# Interface substitutions in a minibinder against ThiS

The target is the bacterial sulfur carrier protein ThiS.

Target sequence: MNIHVNGEPREVKEGVTIAALIEQIGLDPKKVAVERNREIVPRATLRDVAVEDGDTFEIVHFVGGG

Starting binder sequence: QTLAEIIIREFEILLEKVDEGNVDKNFLKTAESAFKLYRRYRRRVRRRRSESEILEDDKFQRLFVLFHRLKRELKEKFGFEFED

The predicted pose of the binder on its target:
């Protein structure tokens, strides 16, 4: 399925969680702010919410990204 | 209205203008001023709060993301690059 992360298109497998996506792009899920489709994602839900086709993410590492 | 809320609103207005293609001659000056205000606010917050406190702050998280998104869209759509 196809999504956007920080303005870049990306293909990911069905069922991947937002936390797994963050790890796949080389970031620590405990140290990022995540916006999905223009809404902030609560940090407690990152491991439980699956990525959906057409999602647009802004994922910013707090240290060094800000 | 807090300073964080003021900056959030300014970034949202700027992003709406970028999305609509409604960028006038004063847009860059306004964007530069908003970025400077955000950077000053960010510096104050980082000096006074721990990382975990900042990461749990909804308004700071929104500012953090809006800042990054606005910078990226200005670069992609108009070739303007802004400092972190």
């Amino acid at each position: 399925m196809n999504i956007h992360v920080n303005g870049e298109p990306r293909e990911v497998k069905e069922g991947v969680t937002i936390a797994a996506l963050i790890e796949q792009i080389g970031l620590d899920p405990k140290k990022v702010a995540v916006e999905r489709n223009r809404e902030i994602v609560p940090r407690a839900t990152l491991r439980d919410v699956a990525v959906e086709d057409g999602d647009t993410f802004e994922i910013v590492h707090f240290v060094g990204g800000g | 209205q807090t300073l964080a809320e003021i900056i959030i609103r300014e970034f949202e207005i700027l992003l709406e203008k970028v999305d609509e293609g409604n960028v006038d001659k004063n847009f860059l000056k306004t964007a530069e001023s908003a970025f400077k205000l955000y950077r000053r606010y960010r510096r104050r917050v980082r000096r006074r709060r721990s990382e975990s406190e900042i990461l749990e702050d909804d308004k700071f998280q929104r500012l953090f993301v809006l800042f990054h998104r606005l910078k990226r869209e200005l670069k992609e759509k108009f070739g303007f690059e802004f400092e972190d």

All structures and binding effects are model predictions, and experiments might show otherwise.

## Helix 4 and its flanking contacts

Design 1 carries p.Arg62Met in binder helix 4 and is predicted to bind no differently from the starting sequence, which serves as the template. Arginine forms a salt bridge with target Glu35, whereas methionine rests against target Ile40. The nonpolar contact may offset the lost charge pair, and the substitution is not retained.

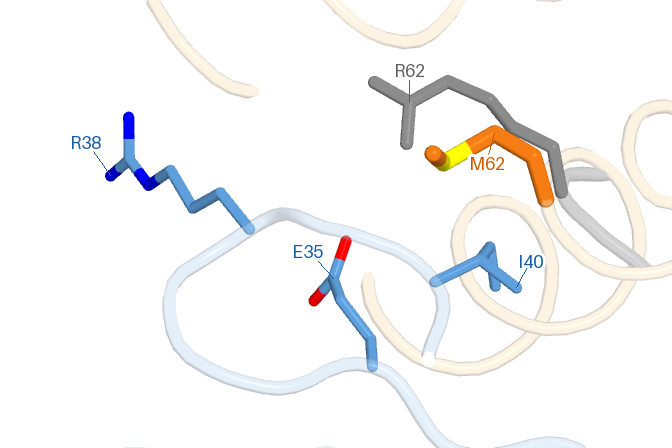
Binder p.Arg62Met beside target Glu35, Arg38 and Ile40, with the old side chain gray, the new one orange and target residues blue. Here and below, any dashes link polar atoms that lie close in one sampled model; the text goes by what most predictions agree on, which may be fewer bonds.

Design 2 combines p.Glu51Phe, p.Phe64Trp and p.Arg72Tyr, and its predicted engagement with the target fades sharply. In the template, binder Glu51 and Phe64 both touch target Phe62, while binder Arg72 pairs with target Glu58. The variant cannot be placed reliably on ThiS. Crowding by larger rings and removal of the charge pair are both plausible causes, but they cannot be separated.

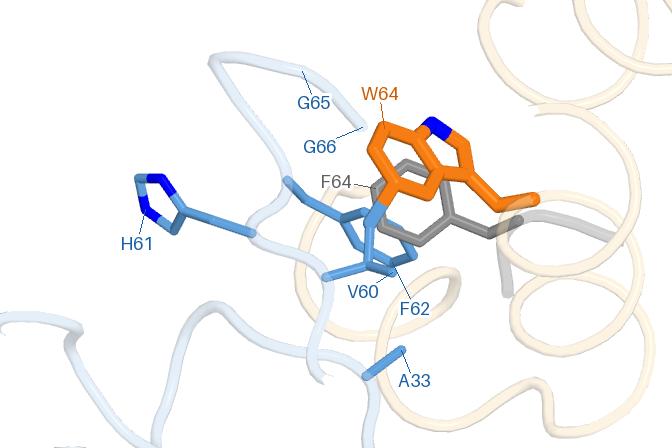
Binder p.Phe64Trp with target Ala33, Val60, His61 and Phe62.

Design 3, p.Arg62Lys, is modelled to bind better than the template and replaces it. Lysine preserves the salt bridge to target Glu35, adds a hydrogen bond to the backbone of target Arg38 and lies against target Ile40. It appears to combine the charge pairing of arginine with the nonpolar contact that methionine offers.

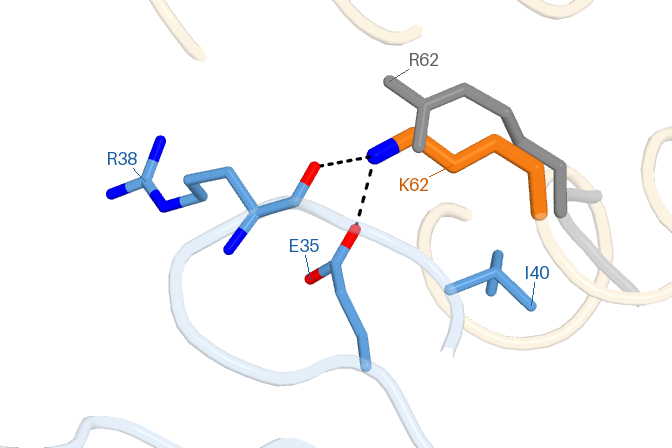
Binder p.Arg62Lys with target Glu35, Arg38 and Ile40.

For design 4, p.His68Gln in helix 4, the model expects binding to fall. Both side chains lie against target Val60, so the contacts do not explain the decline. The flat histidine ring may cover valine better than a flexible amide does in this background, and the template keeps it.

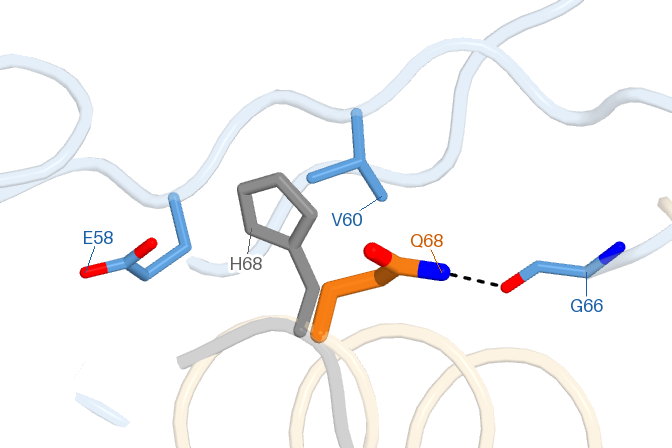
Binder p.His68Gln with target Glu58, Val60 and Gly66.

## The interface rim

In design 5, p.Arg42Lys in helix 2 makes no appreciable difference to predicted binding. Arginine only grazes the target's terminal Gly66, while lysine rests against it and hydrogen bonds to its backbone. Binder Phe64 meanwhile loses contact with target Ala33 and Gly66. These changes may cancel, and the template is unchanged.

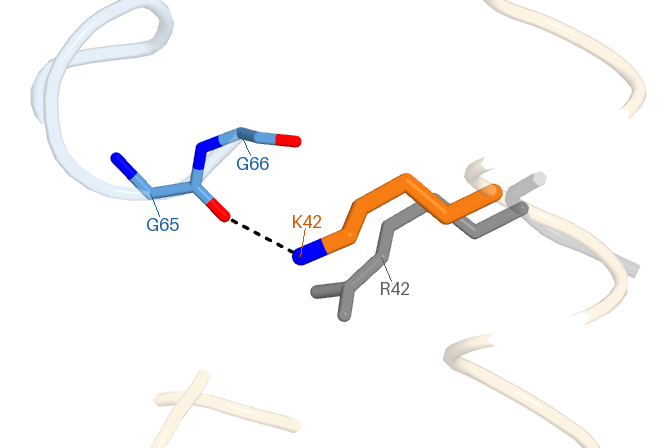
Binder p.Arg42Lys with target Gly65 and Gly66.

Design 6 introduces p.Leu66Met in helix 4; predicted engagement intensifies, and it becomes the template. Leucine brushes target Glu35 and methionine has no persistent target contact, so the benefit is probably indirect. Binder Gln61 gains a hydrogen bond to target Arg43, and binder Val65 and His68 settle against target Ile40 and Glu58, respectively. This apparently outweighs the loss of polar contacts from binder Glu56 and Lys62.

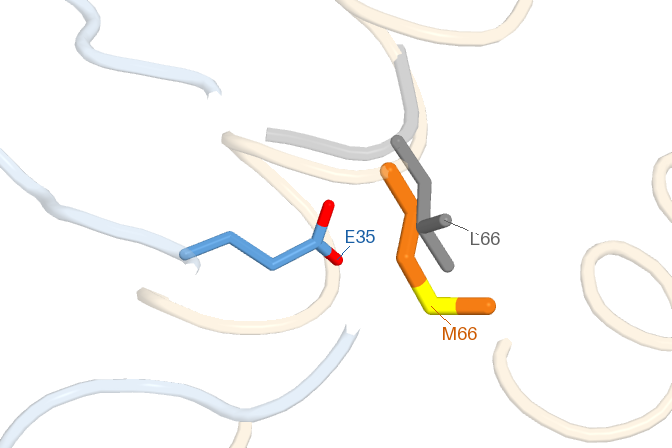
Binder p.Leu66Met with target Glu35.

## The region around target Asn6 and Glu58

Design 7, with p.Asp19Glu, p.His68Thr and p.Arg72Tyr, is computed to bind far worse than the template. Beforehand, binder Asp19 pairs with target Arg38, and binder His68 and Arg72 hold target Glu58 through a hydrogen bond and a salt bridge. No dependable binding arrangement emerges afterwards. Disturbing both partners of Glu58 may be costly, although no substitution is tested alone.

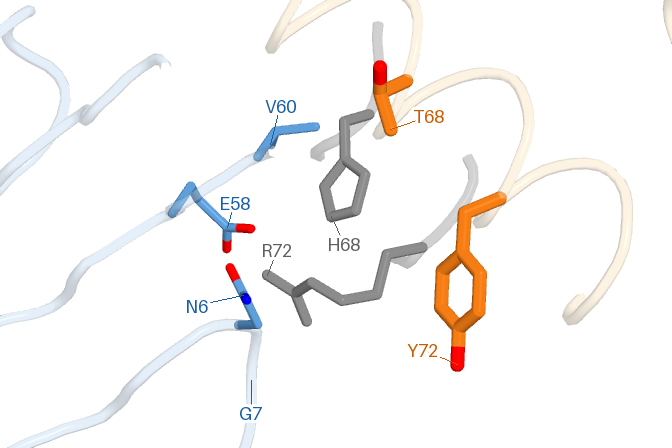
Binder p.His68Thr and p.Arg72Tyr with target Asn6, Gly7, Glu58 and Val60.

For design 8, which joins p.Ser52Asp, p.Phe64Leu and p.His68Gln, binding is expected to rise, and all three enter the template. Binder Asp52 forms a salt bridge with target Arg43, where serine has no lasting contact. Binder Leu64 keeps target Val60 and Phe62 but gives up His61. Binder Gln68 hydrogen bonds to target Glu58, as histidine does, and also to target Asn6 and the Ile59 backbone. Since glutamine alone is unfavorable in design 4, its value may depend on its neighbors, or the other substitutions may supply the gain.

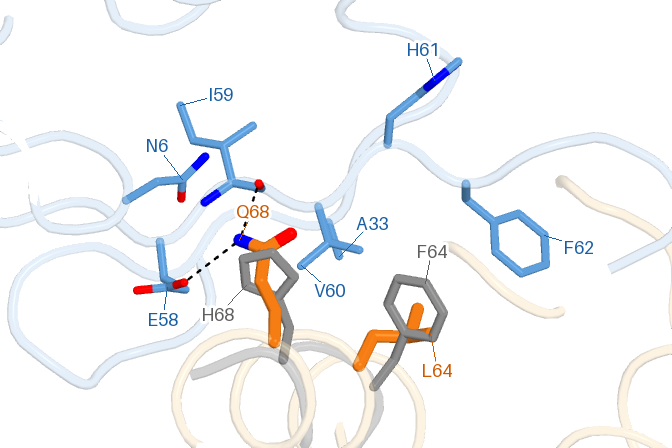
Binder p.His68Gln and p.Phe64Leu with target Asn6, Glu58, Ile59, Val60 and Phe62.

In design 9, p.Arg72His makes the binder far worse at binding in the model, and is discarded. Arginine forms a salt bridge with target Glu58, hydrogen bonds to the target Asn6 backbone and lies along target Asn6 and Gly7. Histidine retains only the Gly7 contact. Being shorter and mostly uncharged, it probably cannot bridge these polar partners.

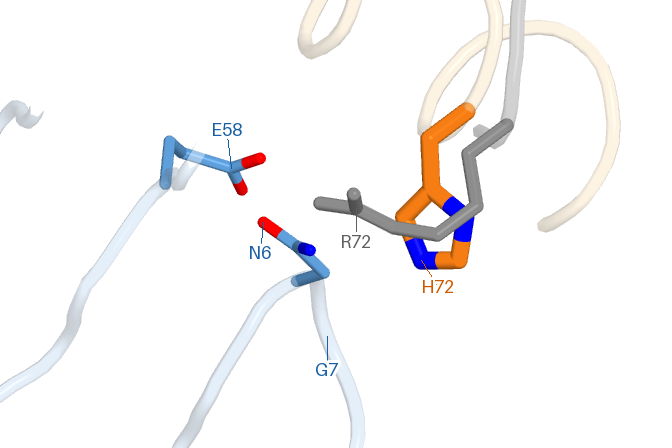
Binder p.Arg72His with target Asn6, Gly7 and Glu58.

## The start of helix 4 and the surroundings of target Phe62

Design 10 carries p.Asp58Pro, and its modelled engagement strengthens, making it the template. Either residue only skims target Ile40, but binder Phe60 now rests against target Phe62. Proline restricts the backbone and is often tolerated in the first turn of a helix, so it may help position nearby side chains.

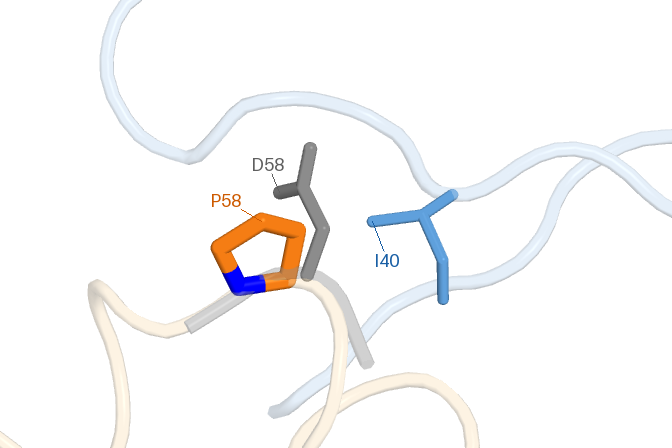
Binder p.Asp58Pro with target Ile40.

Against this template, design 11, p.Phe60Tyr, is predicted to bind worse and is set aside. Both rings meet target Phe62, but binder Arg46 loses its contact with that residue. Binder Glu51 also loses its hydrogen bond to the target Gly64 backbone, and binder Asp52 its salt bridge to target Arg43. Accommodating the added hydroxyl may displace the neighboring helices.

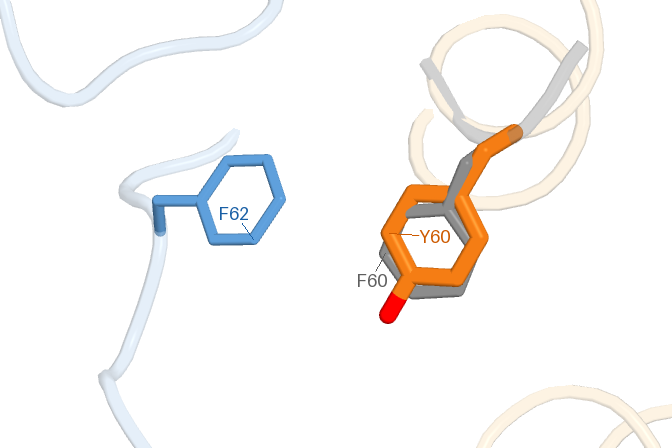
Binder p.Phe60Tyr with target Phe62.

For design 12, comprising p.Arg46Met, p.Lys62Val and p.Arg72Lys, the model expects binding to fall steeply, and none is kept. Binder Met46 still touches target Phe62 and adds Gly64, and binder Val62 still meets target Ile40. Binder Lys72 preserves the polar links to target Asn6 and Glu58, though it no longer lies against Asn6. These modest contact changes do not account for so large a decline.

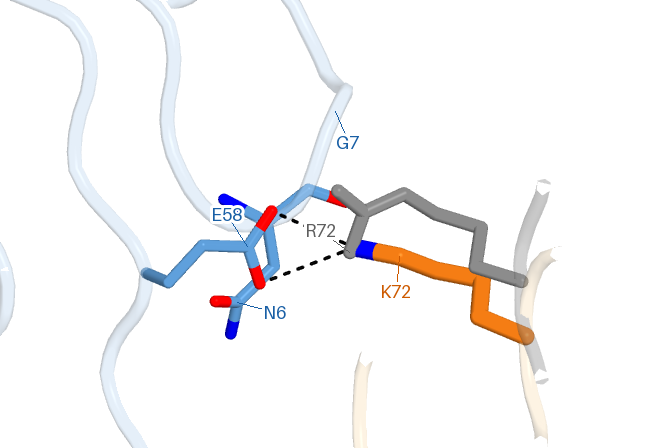
Binder p.Arg72Lys with target Asn6, Gly7 and Glu58.

In design 13, p.Gln61Ala improves predicted binding and is carried forward. Glutamine touches target Ala33 and Ile40; alanine keeps only Ile40, while binder Leu55 now reaches Ala33. Trimming a polar side chain from this nonpolar patch may let the neighboring leucine fit more closely.

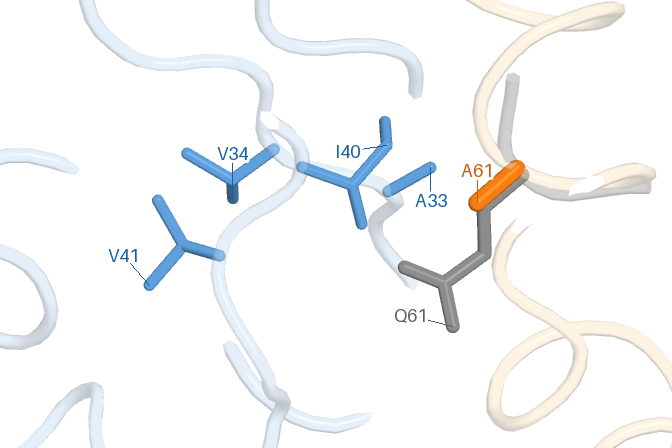
Binder p.Gln61Ala with target Ala33, Val34, Ile40 and Val41.

## Helix 3 and the adjoining face of helix 4

Design 14 combines p.Tyr38Lys, p.Arg46Met and p.Glu51Lys; computed engagement fades markedly, and the template stands. Binder position 38 has no stable target contact in either form, and position 46 keeps touching target Phe62. Binder Glu51 pairs with target Lys31 and hydrogen bonds to the Gly64 backbone, whereas Lys51 turns to target Phe62 and Val63. Charge reversal near Lys31 may contribute, but p.Arg46Met, shared with design 12, and p.Tyr38Lys cannot be excluded.

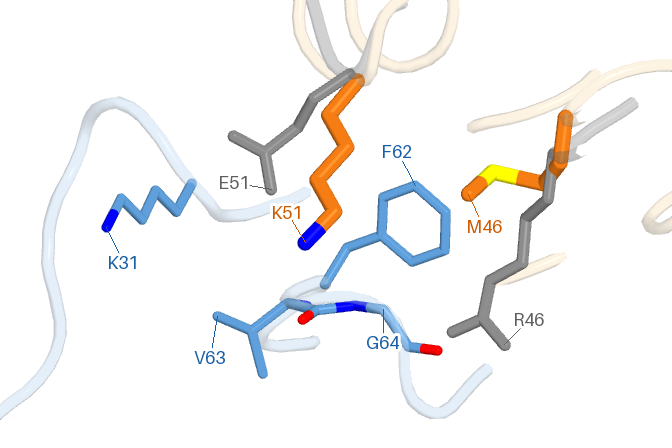
Binder p.Glu51Lys and p.Arg46Met with target Lys31, Phe62, Val63 and Gly64.

Design 15, p.Glu56Val, is modelled to bind worse than the template and is dropped. Glutamate lies along target Arg43 and forms a salt bridge with it, while the short, neutral valine scarcely reaches it. Binder Leu55 also loses touch with Arg43. New contacts with the target's C-terminal segment apparently fail to compensate.

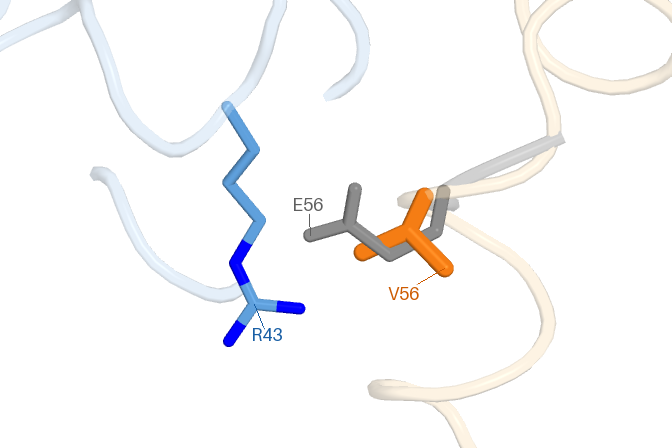
Binder p.Glu56Val with target Arg43.

For design 16, with p.Glu56Trp, p.Leu64Val and p.Gln68Val, binding is expected to fall greatly, so the template remains. Binder Trp56 touches target Arg43 without the salt bridge, and binder Val64 no longer reaches target Ala33. Binder Val68 stays against target Val60, but its side chain cannot hydrogen bond to target Asn6, Glu58 or Ile59. The decline may reflect polar and nonpolar losses together.

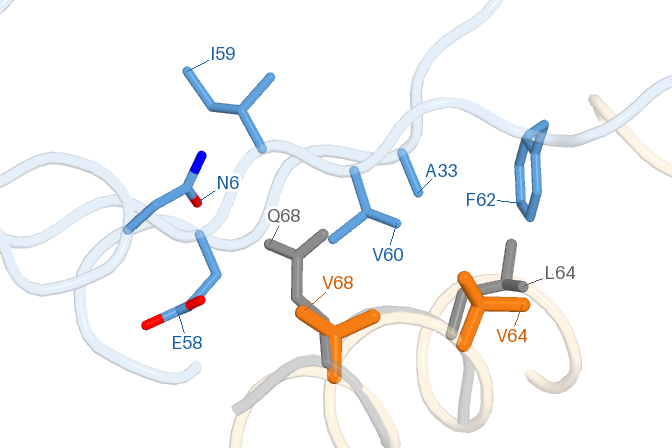
Binder p.Gln68Val and p.Leu64Val with target Asn6, Ala33, Glu58, Ile59, Val60 and Phe62.

In design 17, p.Leu55Phe, p.Gln68Ser and p.Arg69Ser together weaken predicted binding and are not adopted. Binder Phe55 keeps the partners of leucine and adds target Val32. Binder Ser68 loses the glutamine hydrogen bonds, and binder Ser69 exchanges salt bridges to target Glu35 and Glu58 for a hydrogen bond to Glu58. Binder Glu56 also releases target Arg43. The serines may be too short to maintain the polar network.

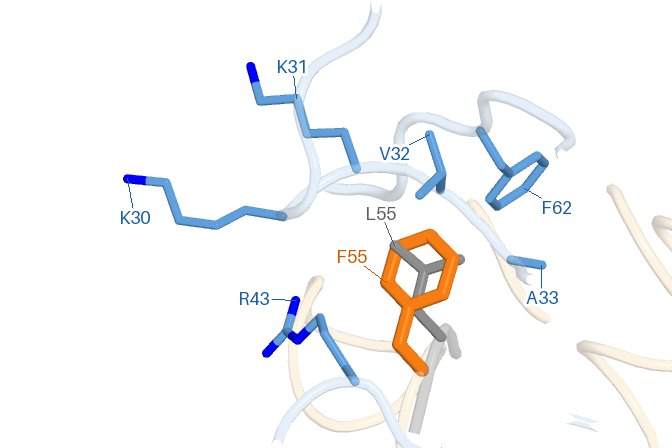
Binder p.Leu55Phe with target Lys31, Val32, Ala33, Arg43 and Phe62.

Design 18, carrying p.Leu55Lys, p.Phe60Leu and p.Gln68Lys, is predicted to bind far worse than the template and is not pursued. Binder Leu55 normally nestles among target Lys31, Ala33, Arg43 and Phe62, with binder Phe60 also against Phe62 and binder Gln68 supplying hydrogen bonds. The variant's placement is too uncertain to assign contacts. Lysine at position 55 would plausibly suit neither the nonpolar patch nor its positive borders, though its effect is not isolated.

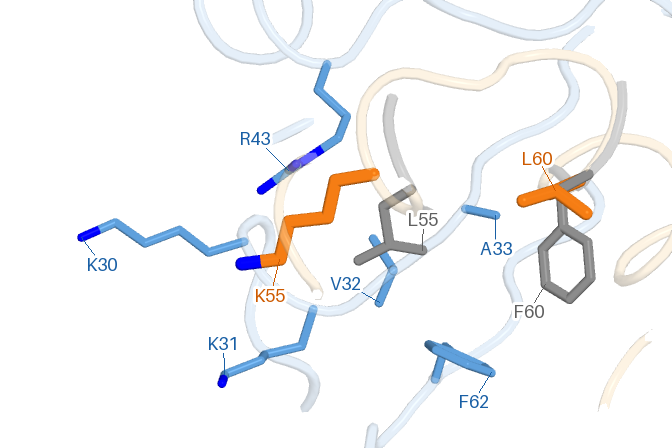
Binder p.Leu55Lys and p.Phe60Leu, laid onto the template's pose, with target Lys31, Ala33, Arg43 and Phe62.

For design 19, p.Glu51Leu, the model expects binding to hold, and the template is kept. Leucine gives up the salt bridge to target Lys31 and the hydrogen bond to the Gly64 backbone, leaning on target Phe62 instead. Binder Leu64 also loses contact with target Ala33. As in design 1, a nonpolar contact seems able to stand in for a charge pair.

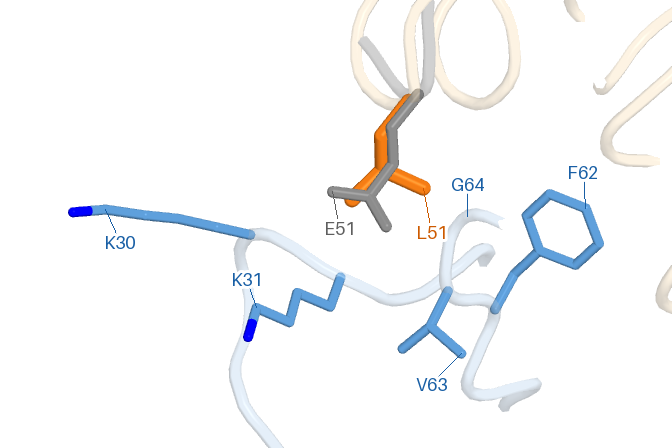
Binder p.Glu51Leu with target Lys31, Phe62, Val63 and Gly64.

## The interface as a whole

Design 13 is the best overall and is predicted to bind far better than the starting sequence, with a confidently modelled interface. It carries p.Ser52Asp, p.Asp58Pro, p.Gln61Ala, p.Arg62Lys, p.Phe64Leu, p.Leu66Met and p.His68Gln.

Final binder sequence: QTLAEIIIREFEILLEKVDEGNVDKNFLKTAESAFKLYRRYRRRVRRRRSEDEILEDPKFAKLLVMFQRLKRELKEKFGFEFED

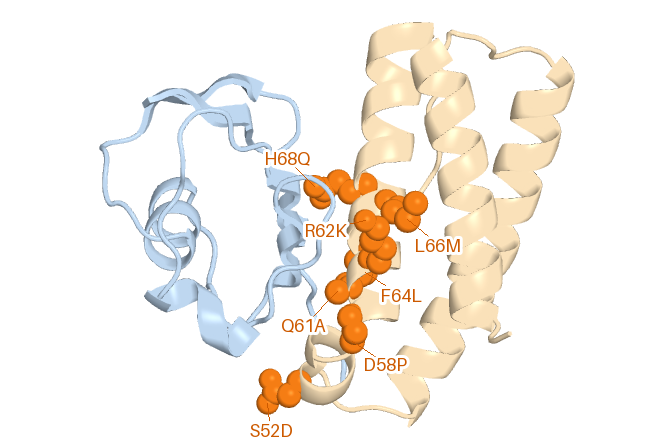
The final complex, with the target pale blue, the binder pale orange and side chains that differ from the start as orange spheres.

The predictions favor a nonpolar center in which binder Ile54, Leu55, Phe60, Ala61, Leu64 and Val65 cover target Ala33, Ile40, Val60 and Phe62. Within it, phenylalanine is preferred to tyrosine at binder position 60, and alanine to glutamine at 61. Binder Pro58 and Met66 appear to help indirectly.

Around that center, they favor complementary charges and side chains long enough to reach their partners. Acidic binder residues 52 and 56 face target Arg43, while binder Lys62, Arg69 and Arg72 address target Glu35 and Glu58. Binder Gln68 adds hydrogen bonds, although it is favored only in combination with other substitutions. Binder position 51 accepts either glutamate or leucine.

The clearest changes to avoid, on these predictions, are histidine in place of binder Arg72, valine in place of Glu56 and a hydroxyl on Phe60. Combinations that add several bulky rings, shorten the polar side chains of helix 4 or put lysine near target Lys31 are also disfavored, although their individual contributions remain unresolved.